Substitutions in an antibody Fv against a bacterial DUF1801 protein

The target is a bacterial protein containing a DUF1801 domain. Its site combines a loop rich in lysine and arginine, a strand surface bearing both nonpolar and charged side chains, and a helix near the N terminus.

Target sequence: MQTNPKVDEFMDELEHPLKEELQVVRRIILEANPKMTEDIKWGGPTFSYGKNMATLTVRTKKFVHLFFQEGASIKDNSGLLDGDAEHVRVARFHSMEEVEEKKDDLVAVVEEFVRMQEAE

Starting Fv: VH: QVQLQETGGGLVQPGGSMKISCVTSGFTFSKRIMSWVRQSPGKGLEWVAEILEKAGGYTTYYAPSVKGRFTVSRDDSQNMVYLQMNNLRAEDTGIYYCAQLDIYILVMAYWGQGTTVTVSS VL: DIVLTQTPLTLPVSPGQRATISCRASQSLKDSYYNFLNWYQQKPGQPPKLLVHAATNLVSGVPARFSGSGSGTDFTLTIHPVEPEDFATYYCQQDLDDVHTFGGGTKLEIK

Predicted complex (target, then binder):
């Protein structure tokens, strides 16, 4: 897994009680598909393939908050993606246990996003 | 449509106890963070308590002014959030609002109409 | 606790004019790229209504005459032009840490 040094520096400097969980979620996304890329946008790690998929928003210290800019268009049979807005969705992880419990669901969301981008 | 309705306010003596409730509808309650905010002429708006959703372990947070005296809780099967208030003081008098945090911006965006708690002899 | 100090306490203005409301925090509300400062409007007999989040982001449906600005410890809510329905009390609120706090309020009054 190759990471972006800009995101590595951001994570190294970050003070967050769930920093380890943030890093695991980041790793899950990047390992789910080798074509996924990352950058810093909107003040957090942002993951993309063709288009931006999701941002780890680091503003809350109570859980990992993963914001999907076009999450409504991603087919998600697991219920990982929450919300009823027209375009956006969120996923939340409150502990390492929850990250591990939802890992396969997150991988499936990433793979569906990549599939959608390749179909265009 | 998101709806929040507080009930259970009234008159209570100093040192007494009271439990107020908030019934909710129009959203998946078990997946939402809920807060209590109060308002008085002397102190304006004051955040009181917060309770995380089920996945967050129902973790609670309190303002220093109420910590140890107030307990926030919830019953997801009835879409209810509660505030148990013990050892009440005159300065606890006010209108108590329940509020729901918006899941995208994580700010108290949806509020009930409030219920009045009066702590007086 | 983070203390928020609003000025002025009362702001008389005429419809059509500019209103400027200040909020000063006892410590920086900026963490990474975000300012954890929100603005609420409250009319008599009503609950607070969220106007601005993260210092500058207007909530959907809030009129464009409202704007939030500032960073760190100093924040401003601006209303221009003031309309008759804008006469209300305005509160800043921080959500940087586990203990949220509100400013004391600024009452916008007709001059």
């Amino acid at each position: 897994m190759q990471t972006n040094p800009k995101v590595d520096e951001f994570m190294d400097e970050l003070e967050h009680p769930l920093k380890e969980e943030l890093q695991v979620v980041r790793r899950i996304i990047l390992e789910a598909n080798p074509k996924m890329t990352e950058d810093i946008k909107w003040g957090g790690p942002t993951f993309s393939y063709g288009k931006n998929m999701a941002t780890l928003t680091v503003r809350t210290k109570k859980f990992v908050h993963l914001f999907f800019q076009e999450g409504a268009s991603i087919k998600d049979n697991s219920g990982l993606l929450d919300g009823d807005a027209e375009h956006v969705r969120v996923a939340r992880f409150h502990s390492m246990e929850e990250v591990e419990e939802k890992k396969d669901d997150l991988v499936a969301v990433v793979e569906e996003f990549v599939r959608m981008q390749e179909a265009e | 449509q998101v709806q929040l309705q507080e009930t259970g306010g009234g008159l209570v003596q100093p040192g007494g106890s009271m439990k107020i409730s908030c019934v909710t509808s129009g959203f998946t309650f078990s997946k939402r963070i809920m807060s209590w905010v109060r308002q008085s002429p002397g102190k304006g708006l004051e955040w009181v308590a917060e309770i995380l959703e089920k996945a967050g372990g129902y973790t609670t947070y309190y303002a220093p002014s109420v910590k140890g005296r107030f307990t926030v809780s919830r019953d997801d099967s009835q879409n209810m959030v509660y505030l148990q208030m013990n050892n009440l003081r005159a300065e606890d008098t006010g209108i108590y609002y329940c509020a729901q945090l918006d899941i995208y911006i994580l700010v108290m965006a949806y509020w009930g109409q409030g219920t009045t708690v009066t702590v007086s002899s | 606790d983070i203390v928020l100090t609003q000025t002025p306490l009362t702001l008389p203005v005429s419809p059509g004019q500019r209103a400027t409301i200040s909020c000063r925090a006892s410590q920086s509300l900026k963490d990474s790229y975000y300012n954890f400062l929100n603005w609420y409007q409250q009319k008599p007999g009503q609950p607070p209504k969220l106007l601005v989040h993260a210092a500058t982001n207007l909530v959907s449906g809030v009129p464009a005459r409202f704007s939030g600005s500032g960073s760190g410890t100093d924040f401003t809510l601006t209303i221009h032009p003031v309309e008759p329905e804008d006469f209300a009390t305005y509160y800043c609120q921080q959500d940087l840490d586990d203990v949220h706090t509100f400013g004391g309020g600024t009452k916008l009054e007709i001059k």

All structures and outcomes here are computed, so better or worse binding means a better or worse predicted interface, untested by experiment. HC and LC mark the antibody's heavy and light chains, each numbered sequentially, and the template is the best design so far.

1. We begin with HC I103V + L106D, both in CDR-H3. The isoleucine rests on target D82 and V90, its backbone bonded to H65, while the leucine lies against target T60, F63 and H65. Is there any binding penalty? None; the prediction is a bonus, and the pair enters the template. The valine keeps target V90 and H65 and adds a backbone hydrogen bond to R92. The aspartate keeps target F63 and hydrogen-bonds to T60 and, through backbone, R59. An acid plausibly suits this basic loop, but this round alone cannot divide the credit.

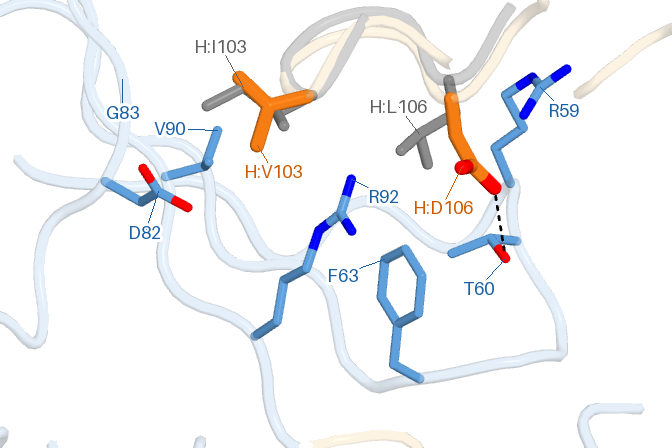
HC I103V + L106D, with old side chains gray, new ones orange, and target residues including R59, T60, F63, V90 and R92 blue. In every panel, a dashed line is a polar contact in that particular model; the text counts only contacts that most of the models share.

2. HC D106L restores leucine in place of the aspartate that meets target R59, T60 and F63. Is binding better, or not? It is predicted to be worse. Leucine settles against target T60, F63 and H65 again, but the aspartate's hydrogen bonds disappear, as does a salt bridge from LC D95 to target R59. With the valine held constant, we can credit the aspartate, probably for its polar contacts.

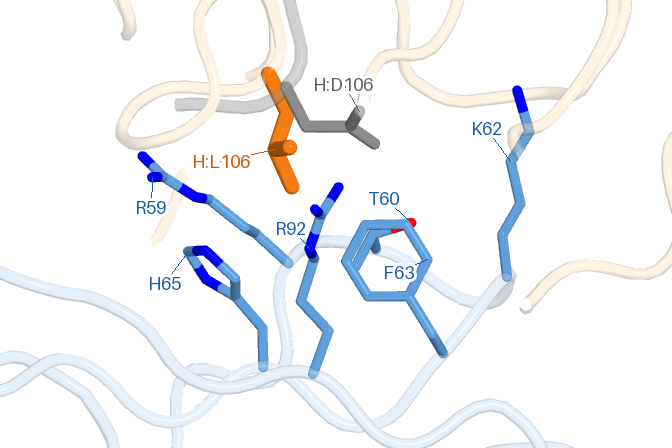
HC D106L among target R59, T60, K62, F63, H65 and R92.

3. LC S32, in CDR-L1, only grazes target L14 and E15. What does LC S32H do to the interaction? It loosens it in the model. Histidine leans on target L14, and HC D106 gains a salt bridge to target R92. Those gains do not explain the decline, though a ring may be awkward so close to the helix end.

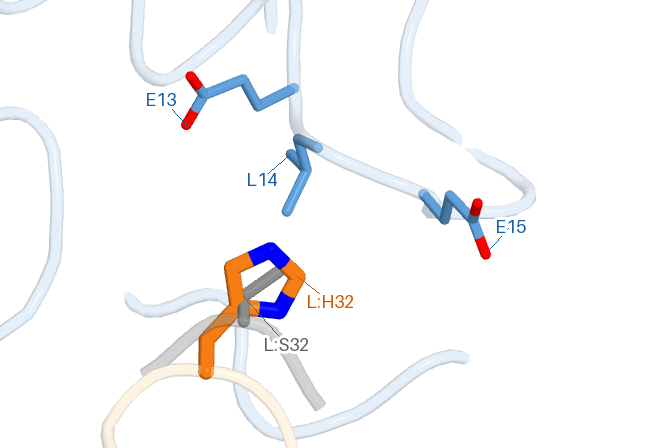
LC S32H beside target E13, L14 and E15.

4. Now take HC V103A + LC Y33G. The valine touches target V90 and makes backbone hydrogen bonds to H65 and R92, and the tyrosine sits on target G43. Does binding pay a penalty? Yes, a large predicted one. The complex cannot be placed with confidence, so we have no new contacts to read. Both substitutions remove packing surface, and glycine may also slacken its loop, so either could be responsible.

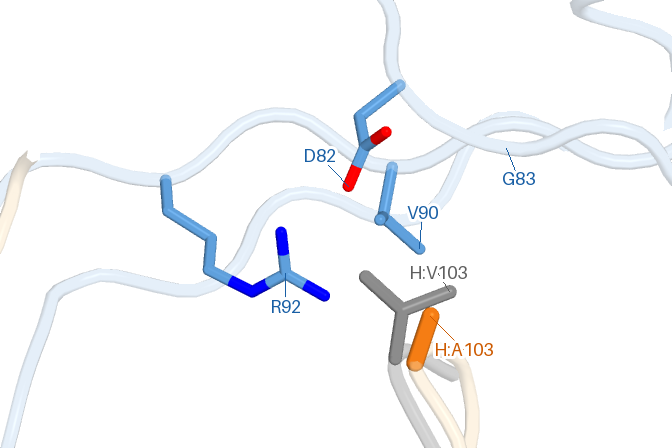
HC V103A with target D82, G83, V90 and R92.

5. LC D31E lengthens an acid that forms a salt bridge with target K61. Is predicted binding better for it? No, it is worse. Glutamate keeps the bridge, while HC I33 gains contact with target F63 and HC D106 loses its hydrogen bond to target T60. Perhaps the extra methylene shifts how the Fv sits on the basic loop.

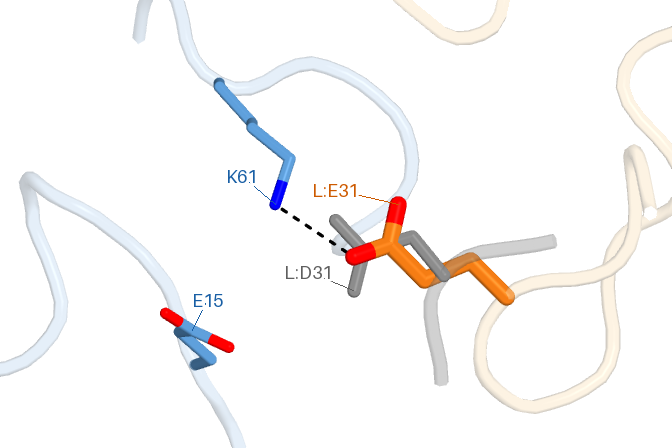
LC D31E near target E15 and K61.

6. HC L101, in CDR-H3, just brushes target K62. What does HC L101I do to the interaction? The computed interaction weakens. Isoleucine finds no lasting contact with the target, although HC Y61 now meets target K62 and HC V103 meets target R92. The contacts offer little explanation; branching next to the backbone may disturb the loop's shape.

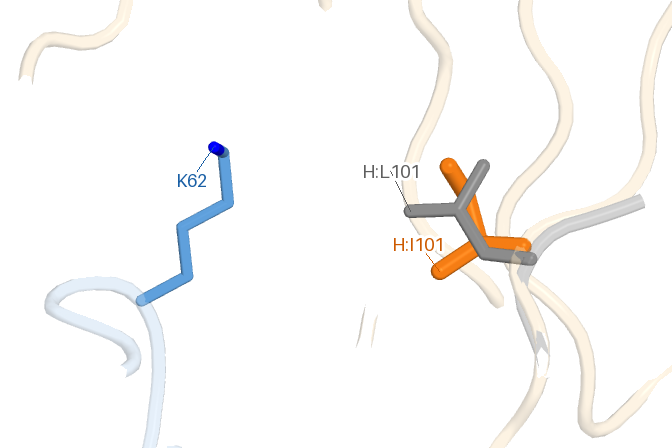
HC L101I near target K62.

7. LC Y34N swaps a ring lying against target R59 for a small amide. Any cost to binding? None; predicted binding improves, and asparagine joins the template. It still touches target R59. LC S32 gains a hydrogen bond to the backbone of target E13, and HC D106 closes in on target T60 and K62, while HC I105 gives up its bond to target R59 and LC Y33 leaves target G43. The smaller residue seems to let other positions settle more favorably.

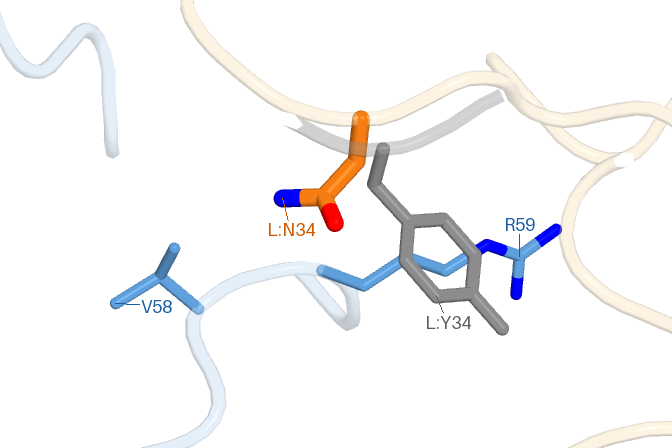
LC Y34N beside target V58 and R59.

8. Consider HC I33V + LC Y33Q. The isoleucine skims target K62 and F63, while the tyrosine now lies on target F10 and L14 and hydrogen-bonds to E13 and the F10 backbone. Is binding better, or not? The model says worse. Valine hardly reaches target K62, glutamine only grazes target G43, and LC S32 loses its bonds to the target backbone. Losing the tyrosine's hold on the helix is the likelier cause, though neither substitution is tested alone.

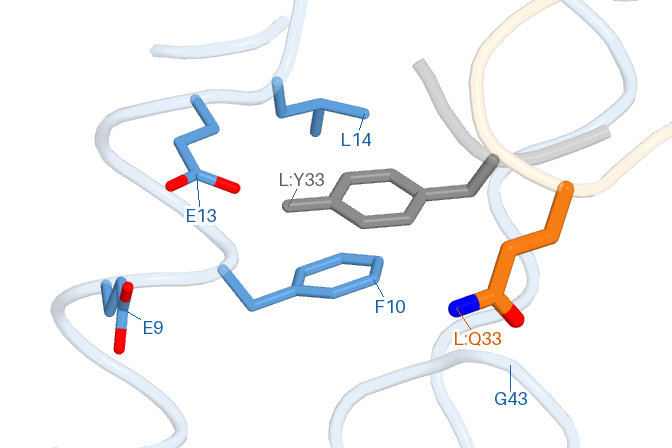
LC Y33Q with target F10, E13, L14 and G43.

9. In this template, HC D106 hydrogen-bonds to target T60, forms a salt bridge with K62 and touches F63. What does HC D106L do to the interaction here? It is predicted to loosen it greatly. Leucine covers target T60, F63 and H65 but can supply neither polar link. LC S32 and Y33 also lose their bonds to the target backbone, suggesting that the aspartate helps position both chains.

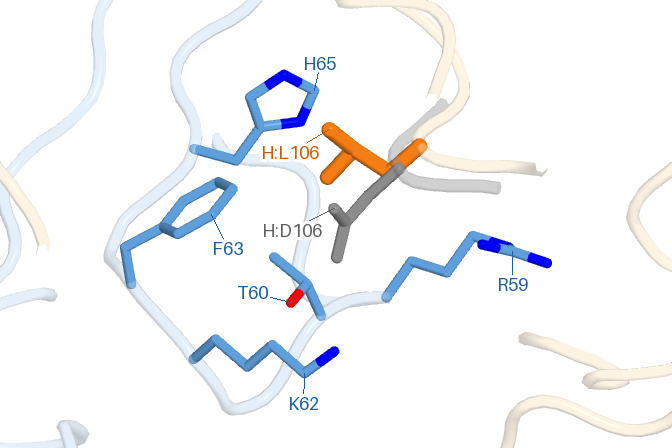
HC D106L with target R59, T60, K62, F63 and H65.

10. LC S32Y replaces the serine that hydrogen-bonds to the backbone of target E13 and E15. Is there a binding penalty? Yes, a heavy one in the prediction. Tyrosine rests on target F10 instead, and neighboring LC Y33 loses its bond to that residue's backbone. Taken with the histidine result, this suggests that the position needs a small side chain.

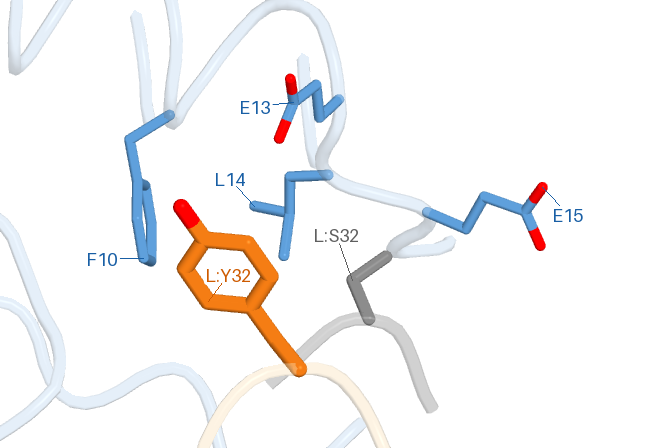
LC S32Y near target F10, E13, L14 and E15.

11. Next comes HC E53D + LC Y33M. The glutamate, in CDR-H2, pairs with target R92 and hydrogen-bonds to H94, and the tyrosine engages target F10, E13 and L14. Does binding improve, or not? It is computed to be far worse. Aspartate keeps only the salt bridge. Methionine touches target F10 and G43 without the tyrosine's hydrogen bonds, and LC S32 loses its bonds too. A weakened hold on the helix could explain this, but the pair alone cannot settle it.

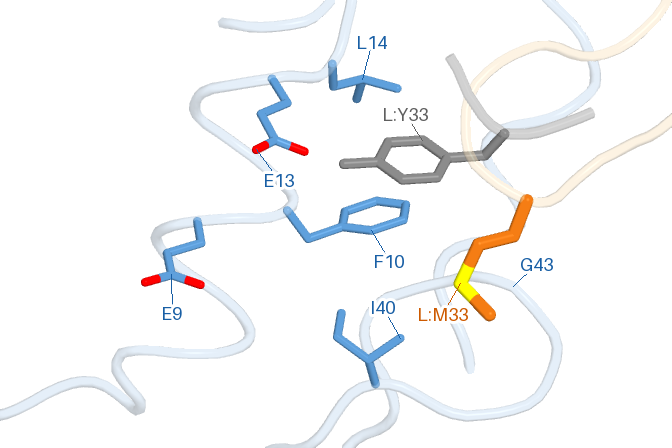
LC Y33M with target F10, E13, L14, I40 and G43.

12. HC D106E extends the acid that sits against target T60, K62 and F63. What happens to the interaction? The modelled interaction loosens. Glutamate still touches target F63, but pairs with R92 and leaves T60 and K62. Charge alone appears insufficient, and aspartate's shorter reach probably fits the loop better.

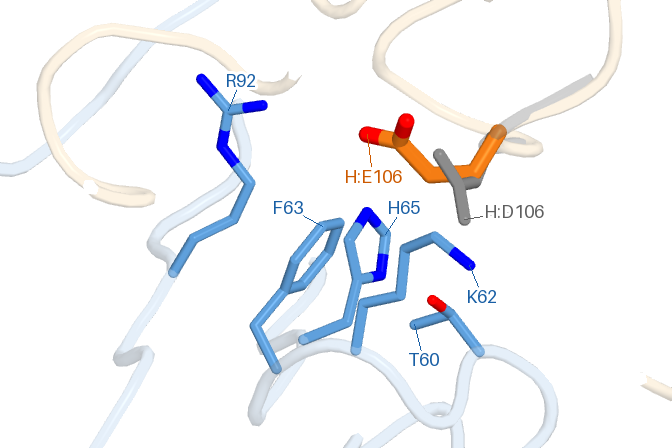
HC D106E among target T60, K62, F63, H65 and R92.

13. HC E53D, by itself, shortens the acid that meets target R92 and H94. Any binding penalty? None; there is a predicted gain, and this becomes the template. Aspartate keeps the salt bridge to target R92, drops the bond to H94 and adds nothing, so the contacts do not account for the improvement. The result does point to LC Y33M as the liability in round 11.

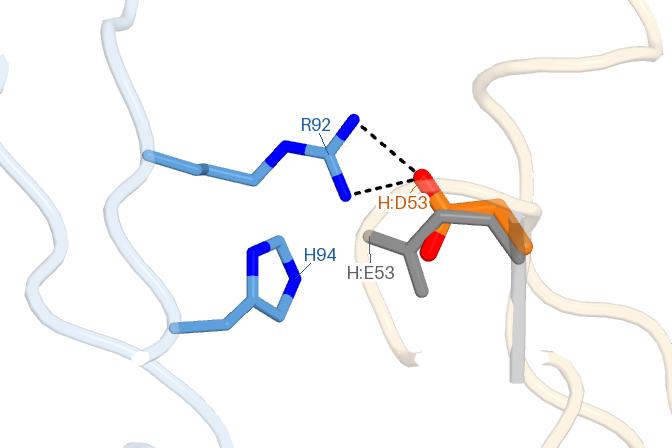
HC E53D beside target R92 and H94.

14. HC D53E + LC F36H changes the acid paired with target R92 and a phenylalanine resting on target R59. Is binding better, or not? It is predicted to be about the same, so the template stays. Glutamate keeps target R92 and recovers H94, histidine stays on target R59, and other contacts with that arginine are exchanged. Since glutamate alone is less favored than aspartate, histidine may be compensating, but it is never tried with the aspartate.

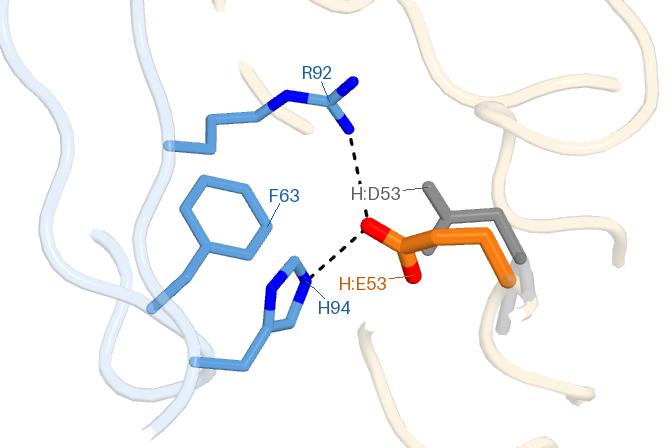
HC D53E near target F63, R92 and H94.

15. HC D106L now meets a template carrying HC D53, with HC D106 still engaging target T60, K62 and F63. What does it do to the interaction? It loosens it sharply in the model. Leucine returns to target T60, F63 and H65, the salt bridge to K62 vanishes, and LC S32 releases target E13 and E15. Nonpolar contact again seems a poor substitute for the aspartate's polar links.

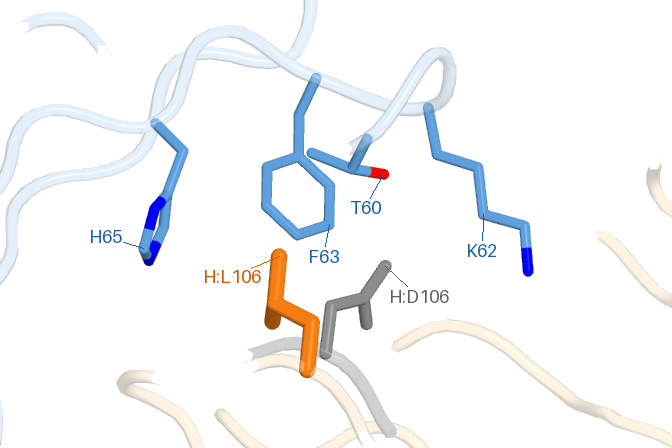
HC D106L beside target T60, K62, F63 and H65.

The best design is the template from round 13, carrying HC E53D + I103V + L106D and LC Y34N. Its interface is modelled with confidence, and its predicted binding is far better than that of the starting Fv.

Final Fv: VH: QVQLQETGGGLVQPGGSMKISCVTSGFTFSKRIMSWVRQSPGKGLEWVAEILDKAGGYTTYYAPSVKGRFTVSRDDSQNMVYLQMNNLRAEDTGIYYCAQLDVYIDVMAYWGQGTTVTVSS VL: DIVLTQTPLTLPVSPGQRATISCRASQSLKDSYNNFLNWYQQKPGQPPKLLVHAATNLVSGVPARFSGSGSGTDFTLTIHPVEPEDFATYYCQQDLDDVHTFGGGTKLEIK

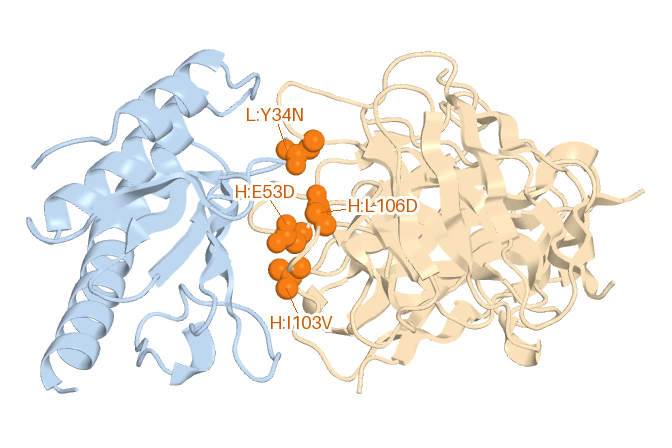
The whole final complex, with the target pale blue, the Fv pale orange and side chains that differ from the start as orange spheres.

So what does this target want? At its basic loop, the predictions favor short acids: aspartate at HC 106 for target T60 and K62, and at LC 31 for target K61. Target R59 pairs with LC D95 and lies against LC F36, with asparagine preferred to tyrosine at LC 34. On the strands, aspartate at HC 53 is favored for target R92. HC V103 covers target V90, and HC Y104, never varied, spreads over target F67 and V88 to V90. At the helix, the models favor a small serine at LC 32 to bond with the backbone and a tyrosine at LC 33 that both packs and hydrogen-bonds. They disfavor leucine at HC 106, longer acids there or at LC 31, rings at LC 32, isoleucine at HC 101 and, on the evidence of paired substitutions, removal of the LC 33 ring.